Walking a minibinder across a Coxiellaceae DUF721 protein, one round at a time

The target is a DUF721 domain-containing protein from Coxiellaceae, and the binder is a 74-residue helical minibinder. Every structure and every binding effect described here is computed, not measured.

Target sequence: MKSTQTEDPKSIIHYFKTGSLKFIVQKANQITTLKKILENLLPSEIIPYCQVMNISYKTLILRLDNAAWATRVRYLIPNLIEAFSQRKMHITSIQCRVRPNTITSRV

Starting binder sequence: SSEEEAIKFIRELLKEYEKNNGNLSKKEIRKYIEKSGLSPEDIAIAIIKVVFEENSASSILLGAKIIKVLKAMQ

Modelled complex:
């Protein structure tokens, strides 16, 4: 009886315990925290039209539904970066991309 | 292959997740998993591949939600 044998790398138990699924959950928690910070800092009228697209290294990429919202958020970027830094979220760059949210994306 | 089927399943869920602005509940996800007939292992592998390929907030958030559903189904 060899109860000390490690699991097959392809078993579901291995995947739950190893780094890949754990990393995804940890990254999801980071994104959720960032979204909450954004909701507290951005004007409430912008929130429905602003979505976190991606985080790569220290760059946060935001999707805005139109250029007017993107322009307003761009003015806030220094304040957002400062707020993230104060919460030890080391985001040094924020990019705003305009991507219209149309009905065609829903069908 | 079952791996290819699982990847397609995850990508279809991701499209639905994005279309509904992230409003895909754990209960709905559980139903999709049960209907798929896919093993938890194939789903886990597919999550890893799709999330690492997409590297997007939507894929990461959906992936984490599916992982939680899979753990609850164990």
């Amino acid at each position: 009886m060899k109860s000390t044998q490690t699991e097959d790398p392809k078993s579901i138990i291995h995947y739950f315990k190893t780094g890949s699924l754990k990393f995804i959950v940890q990254k999801a928690n980071q994104i959720t925290t960032l979204k909450k910070i954004l909701e507290n800092l951005l004007p409430s009228e912008i929130i429905p039209y602003c979505q976190v697209m991606n985080i790569s290294y220290k760059t946060l990429i935001l999707r805005l539904d139109n250029a007017a919202w993107a322009t307003r958020v761009r003015y806030l970027i220094p304040n957002l970066i400062e707020a993230f830094s104060q919460r030890k979220m080391h985001i040094t760059s924020i990019q705003c991309r305009v991507r219209p949210n149309t009905i065609t994306s829903r069908v | 292959s079952s791996e290819e089927e699982a990847i397609k399943f995850i990508r279809e869920l991701l499209k639905e997740y994005e279309k509904n602005n992230g409003n895909l509940s754990k209960k709905e996800i559980r139903k999709y998993i049960e209907k798929s007939g896919l093993s938890p292992e194939d789903i886990a592998i597919a999550i890893i591949k799709v999330v690492f390929e997409e590297n997007s907030a939507s894929s990461i958030l959906l992936g984490a939600k599916i992982i939680k559903v899979l753990k609850a189904m164990q």

In the starting model, the binder lays its third and fourth helices against target helices spanning roughly K17 to K35. On helix 3, the binder's I48, V51 and F52 lean on the target's S20, L21, F23 and I24, while P40, E41, A44 and I45 reach toward its I12 and Y15. On helix 4, the binder's I60, L61, A64 and I67 cover a largely greasy strip that includes the target's L21, I24, V25, A28 and I31. Between the two helices, the backbones of the binder's N55 and A57 hydrogen-bond to the target strand at N54 and M53. Each round below tries substitutions on the parent sequence, meaning the best design so far.

The first round combines N20S, V51L and I67E. In the parent, the binder's N20 grazes the target's R106, V51 rests on I24, and I67 is buried among F16, L21, I24 and V25. The triple variant will presumably show far weaker binding than the parent sequence, which stays in place. The model no longer settles on a clear way to dock. A charged glutamate among greasy target side chains is a likely contributor, though the three changes were not separated.

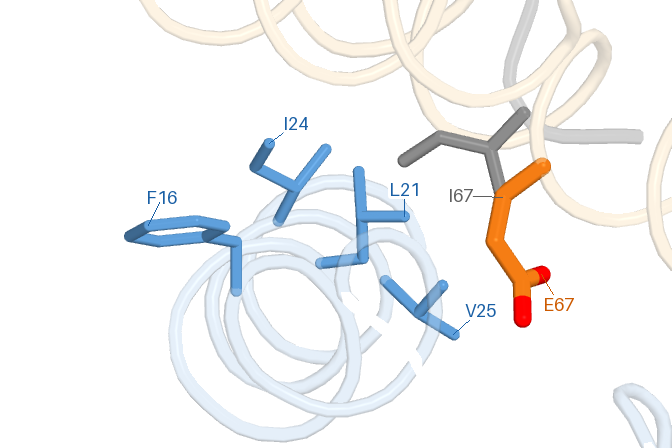
Close-up of I67E, with the old side chain in gray, the new one in orange and the target's F16, L21, I24 and V25 in blue. Each close-up shows one of several predicted models, with close polar atoms joined by dashes; the discussion ignores those that don't recur across predictions.

The next round brings E41D, I45L and L61F. The binder's E41 touches the target's S11 and I12, I45 touches Y15, and L61 sits on A28 and I31. Basically, this set pushes predicted binding downward, and the parent is kept. D41 holds on to I12 only, L45 loses its contact, and F61 keeps both of its partners while adding K35. The binder's P40 and K71 also let go of the target. Those losses may outweigh the extra contact from the larger phenylalanine, but no single change can be blamed.

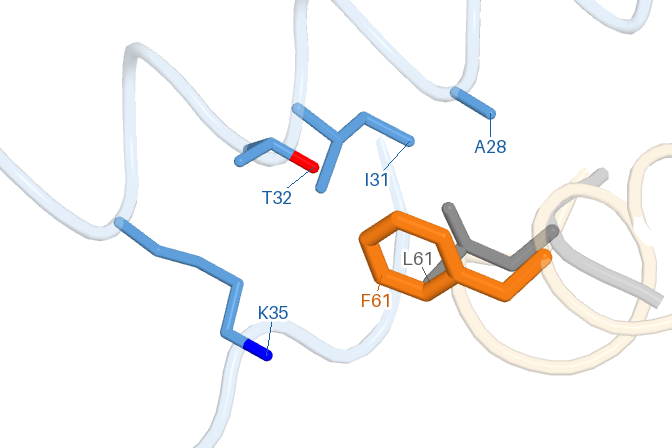
Close-up of L61F beside the target's A28, I31, T32 and K35.

Now I47V and K71N. The binder's I47 only brushes the target's I24, and K71 lies against F16. In this variant, the modelled bond with the target is about as strong as in the parent sequence, so nothing is carried forward. V47 still brushes I24, N71 touches nothing steadily, and the pose shifts enough that P40 and E41 lose their contacts too. Perhaps those outlying contacts contribute little.

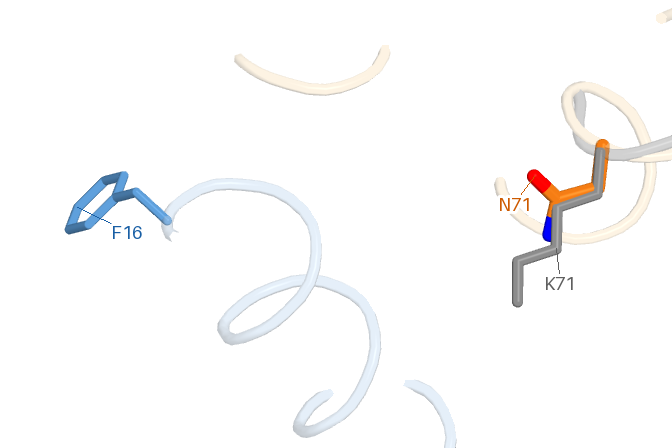
Close-up of K71N near the target's F16.

I47M and A57R come next. I47 is the same light neighbor of the target's I24, whereas the binder's A57 nestles against I31 and V52 and shares a backbone hydrogen bond with M53. The paired change is predicted to hurt binding badly, and the parent remains. No convincing docked arrangement survives. Arginine is long and charged where a small alanine had fitted closely, which probably matters, although I47M came along with it.

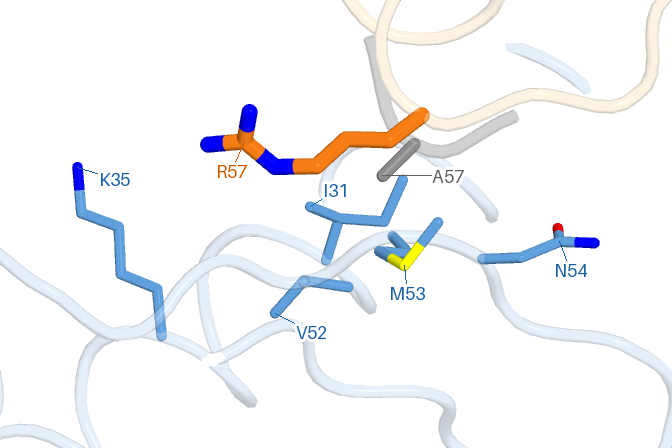
Close-up of A57R with the target's I31, K35, V52, M53 and N54.

This round pairs A44S with I45D, two helix 3 residues that both rest on the target's Y15. Judged against the parent sequence, the variant's predicted hold on the target is firmer, and it becomes the new parent. S44 now lies against L21, D45 has no steady partner, and the contacts of P40 and E41 with the target disappear. On paper that is fewer contacts, so the contacts don't explain the gain.

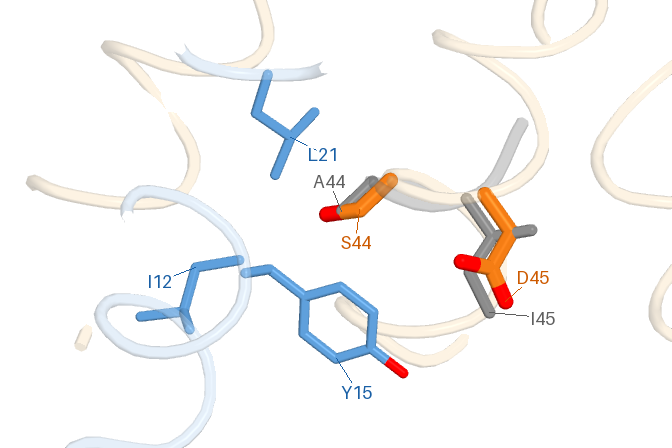
Close-up of A44S and I45D with the target's I12, Y15 and L21.

Two prolines follow, I60P and K71P. The binder's I60 covers the target's K27, A28 and I31, while K71 no longer touches anything steadily. The prolines, when compared with the parent sequence, produce looser predicted binding, and they are dropped. P60 keeps only K27, and P71 remains without a contact, even as N55 gains a hydrogen bond to the target's N54. Proline is a poor fit inside a helix and covers less greasy surface than isoleucine, a plausible reason for the decline.

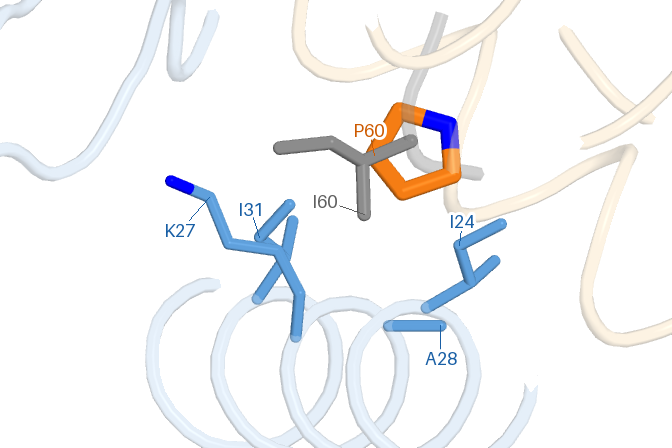
Close-up of I60P with the target's I24, K27, A28 and I31.

E41D returns, this time with K71E. Neither of the binder residues being replaced has a steady contact in the current parent. The double variant will presumably show binding on par with the parent sequence, which is retained. D41 gains both a backbone hydrogen bond and a salt bridge to the target's K17, while E71 touches nothing. Charged groups must give up water to pair, which may be why the new bridge brings no visible benefit.

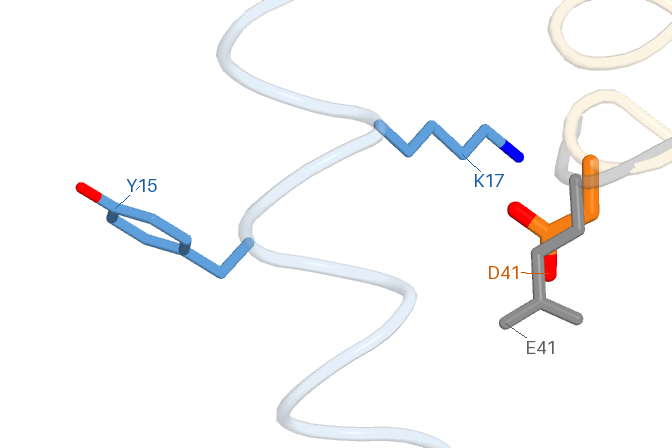
Close-up of E41D near the target's Y15 and K17.

The following round changes K19E, S56Q and I60T together. K19 is free of the target, S56 skims M53 and N54, and I60 again covers K27, A28 and I31. Basically, the trio pushes predicted binding upward, and all three substitutions are carried forward. T60 keeps every one of the isoleucine's partners, Q56 skims the same two residues, and E19 stays clear of the target. With the local contacts so similar, they offer no explanation, and the gain can't be assigned to any one change.

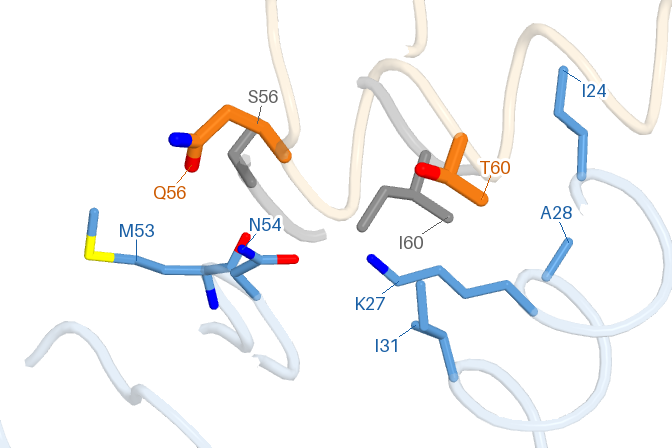
Close-up of I60T and S56Q with the target's I24, K27, A28, I31, M53 and N54.

N21Q and N55S turn to the binder's loops. N21 lightly meets the target's Q51, and the backbone of N55 hydrogen-bonds to N54. In this variant, the modelled bond with the target is much weaker than in the parent sequence, which holds its place. The docked arrangement is lost. Serine has a backbone too, so the missing hydrogen bond is not an obvious consequence of the new side chain, and the contacts leave the cause open.

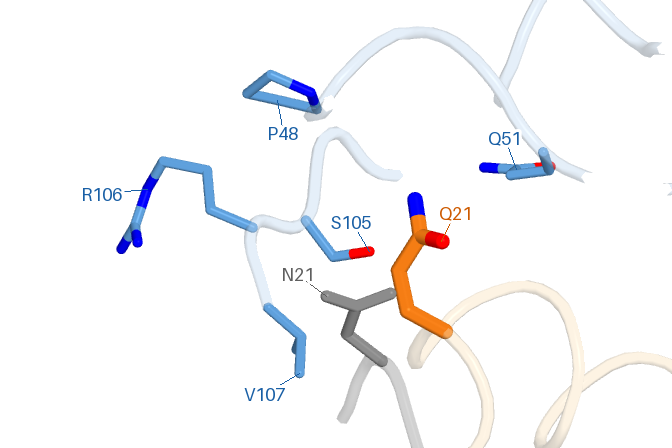
Close-up of N21Q with the target's P48, Q51, S105, R106 and V107.

Next are I33V and another E41D. The binder's I33 faces away from any steady target contact, and E41 now makes a backbone hydrogen bond to the target's K17. The change is predicted to be roughly neutral for binding, so the parent goes on unchanged. V33 is as uninvolved as I33 was. D41 keeps the backbone bond and adds a salt bridge with K17, and once more the extra charge pairing seems to earn little.

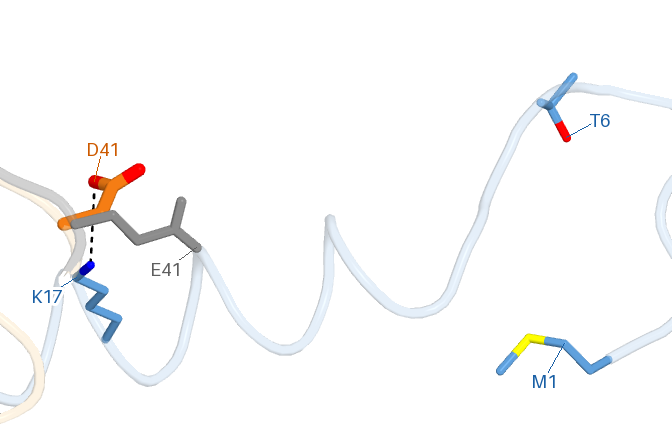
Close-up of E41D with the target's M1, T6 and K17.

Q56R, A57R and A64V arrive together. The binder's Q56 skims M53 and N54, A57 touches I31, V52 and M53 and keeps its backbone bond to M53, and A64 rests on V25. Judged against the parent sequence, the variant's predicted hold on the target is far looser, and it is discarded. No trustworthy pose emerges. As in the earlier A57R round, a bulky, charged side chain replaces a small one at a close contact, though it again has company.

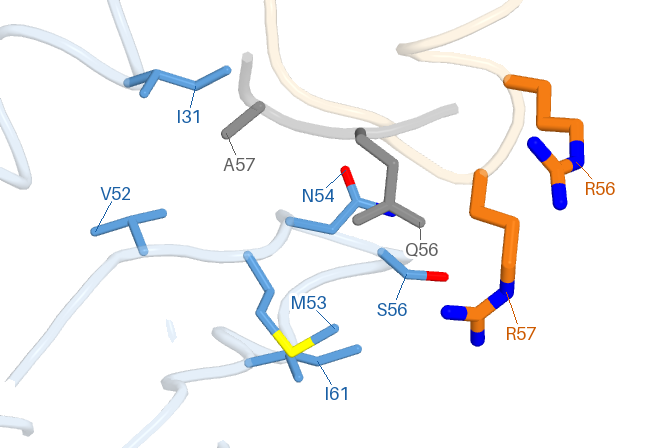
Close-up of A57R and Q56R, the variant laid onto the earlier design's pose, with the target's I31, V52, M53, N54, S56 and I61.

E5R and E18V fall on helix 1, where neither glutamate has a steady target contact. The two substitutions, when compared with the parent sequence, produce roughly equivalent predicted binding, and they are not adopted. R5 remains uninvolved, V18 grazes the target's R106, and N55 picks up a hydrogen bond to N54. Such a slight touch from a small side chain would not be expected to change much.

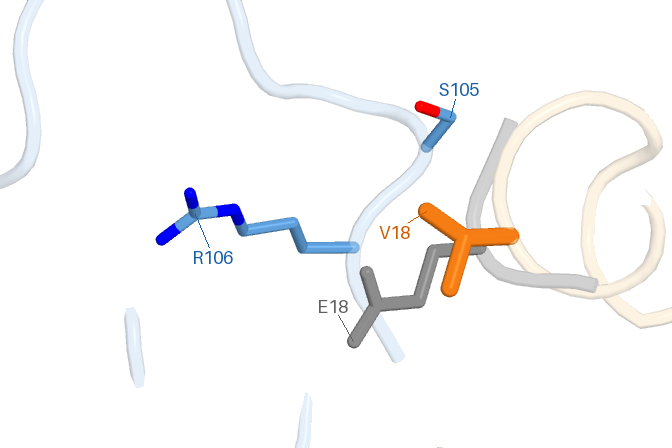
Close-up of E18V near the target's S105 and R106.

V51I and L61H go back to the core. The binder's V51 rests on the target's I24, and L61 on A28 and I31. The double variant will presumably show far weaker binding than the parent sequence, which therefore stands. The modelled dock falls apart. Histidine is more polar than leucine and suits a greasy surface less well, a reasonable suspicion that V51I, tested alongside it, keeps from being settled.

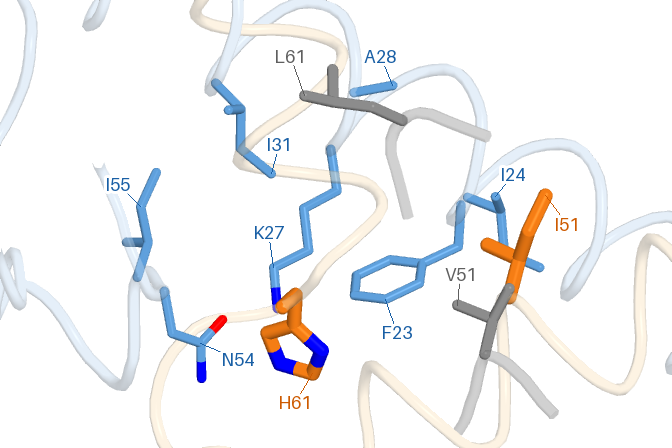
Close-up of L61H and V51I, the variant laid onto the earlier design's pose, with the target's F23, I24, K27, A28, I31, N54 and I55.

Here S39D, I48T and A64V are combined. S39 has no steady target contact, the binder's I48 covers K17, S20 and L21, and A64 rests on V25. Basically, the set pushes predicted binding sharply downward, and the parent is kept. T48 merely grazes S20, L21 and I24. V64 reaches more of the target, adding I24 and A28, and N55 gains a hydrogen bond to K27, but E41, S44 and I67 each lose a contact. Threonine's smaller, more polar side chain may leave the I48 site poorly filled.

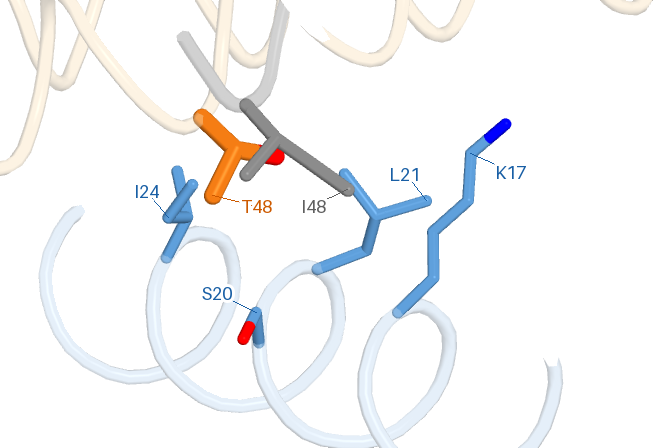
Close-up of I48T with the target's K17, S20, L21 and I24.

I7V, N21E and K26L sit mostly away from the interface: I7 and K26 have no steady target contact, and N21 only skims Q51. In this variant, the modelled bond with the target is about as strong as in the parent sequence, and no change is kept. E21 skims T104 instead of Q51, while V7 and L26 remain uninvolved. With so little contact before or after, a small effect is unsurprising.

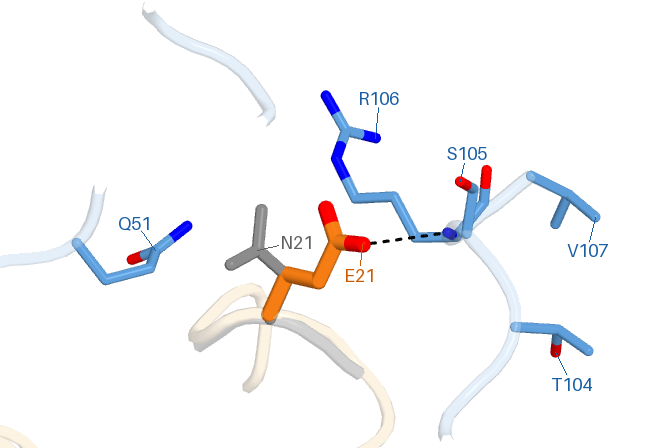
Close-up of N21E with the target's Q51, T104, S105, R106 and V107.

The last round joins E19K, D45I and I67V. E19 touches nothing steadily, the binder's D45 now forms a salt bridge with the target's K17, and I67 lies against L21, I24 and V25. The combined change is predicted to hurt binding severely, and the parent survives. No dependable pose remains. D45I removes the negative charge facing a lysine, and I67V shortens a buried side chain; either could contribute, and the round can't separate them.

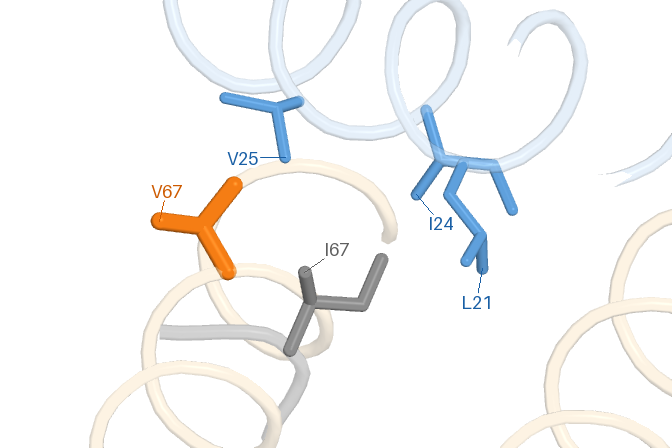
Close-up of I67V, the variant laid onto the earlier design's pose, with the target's L21, I24 and V25.

The overall best is thus the parent that carries A44S, I45D, K19E, S56Q and I60T, predicted to bind far better than the starting design.

Final binder sequence: SSEEEAIKFIRELLKEYEENNGNLSKKEIRKYIEKSGLSPEDISDAIIKVVFEENQASSTLLGAKIIKVLKAMQ

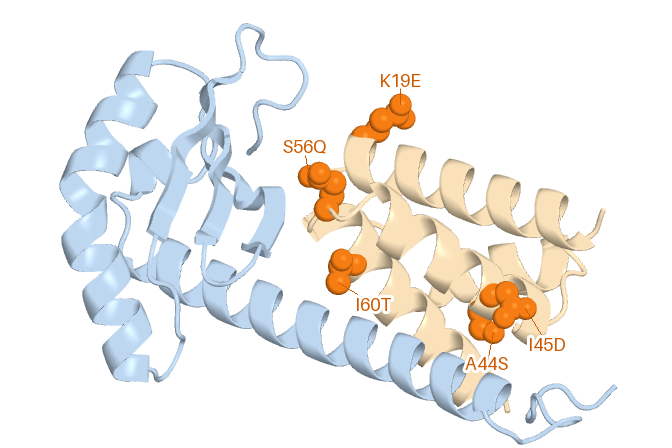
The whole final complex, target in pale blue and binder in pale orange, with the side chains that differ from the start as orange spheres.

What does this target want from a binder? The predictions favor two helices with a greasy face, set against the target's L21, I24, V25, A28 and I31. Binder positions 48, 51, 52, 61 and 67 carry much of that face with hydrophobic side chains. Every variant that altered 48, 51, 61 or 67 fared worse, even with fairly similar residues, though always in company; F52 was never tested. Position 60 is more forgiving: threonine keeps the contacts and belongs to an improved set, while proline loses most of them.

Where the binder meets the target strand at M53 and N54, the predictions favor a small residue at 57, and arginine there is best avoided. Keeping N55 looks prudent, and so does alanine at 64, since both A64V sets failed, but neither position was tested alone. Near the target's K17, serine at 44 and aspartate at 45 came in with a gain, whereas aspartate at 41 added a salt bridge without clear benefit. The helix 1 positions that hardly meet the target mostly tolerate change, so the predictions favor spending effort on the helix 3 and helix 4 face instead.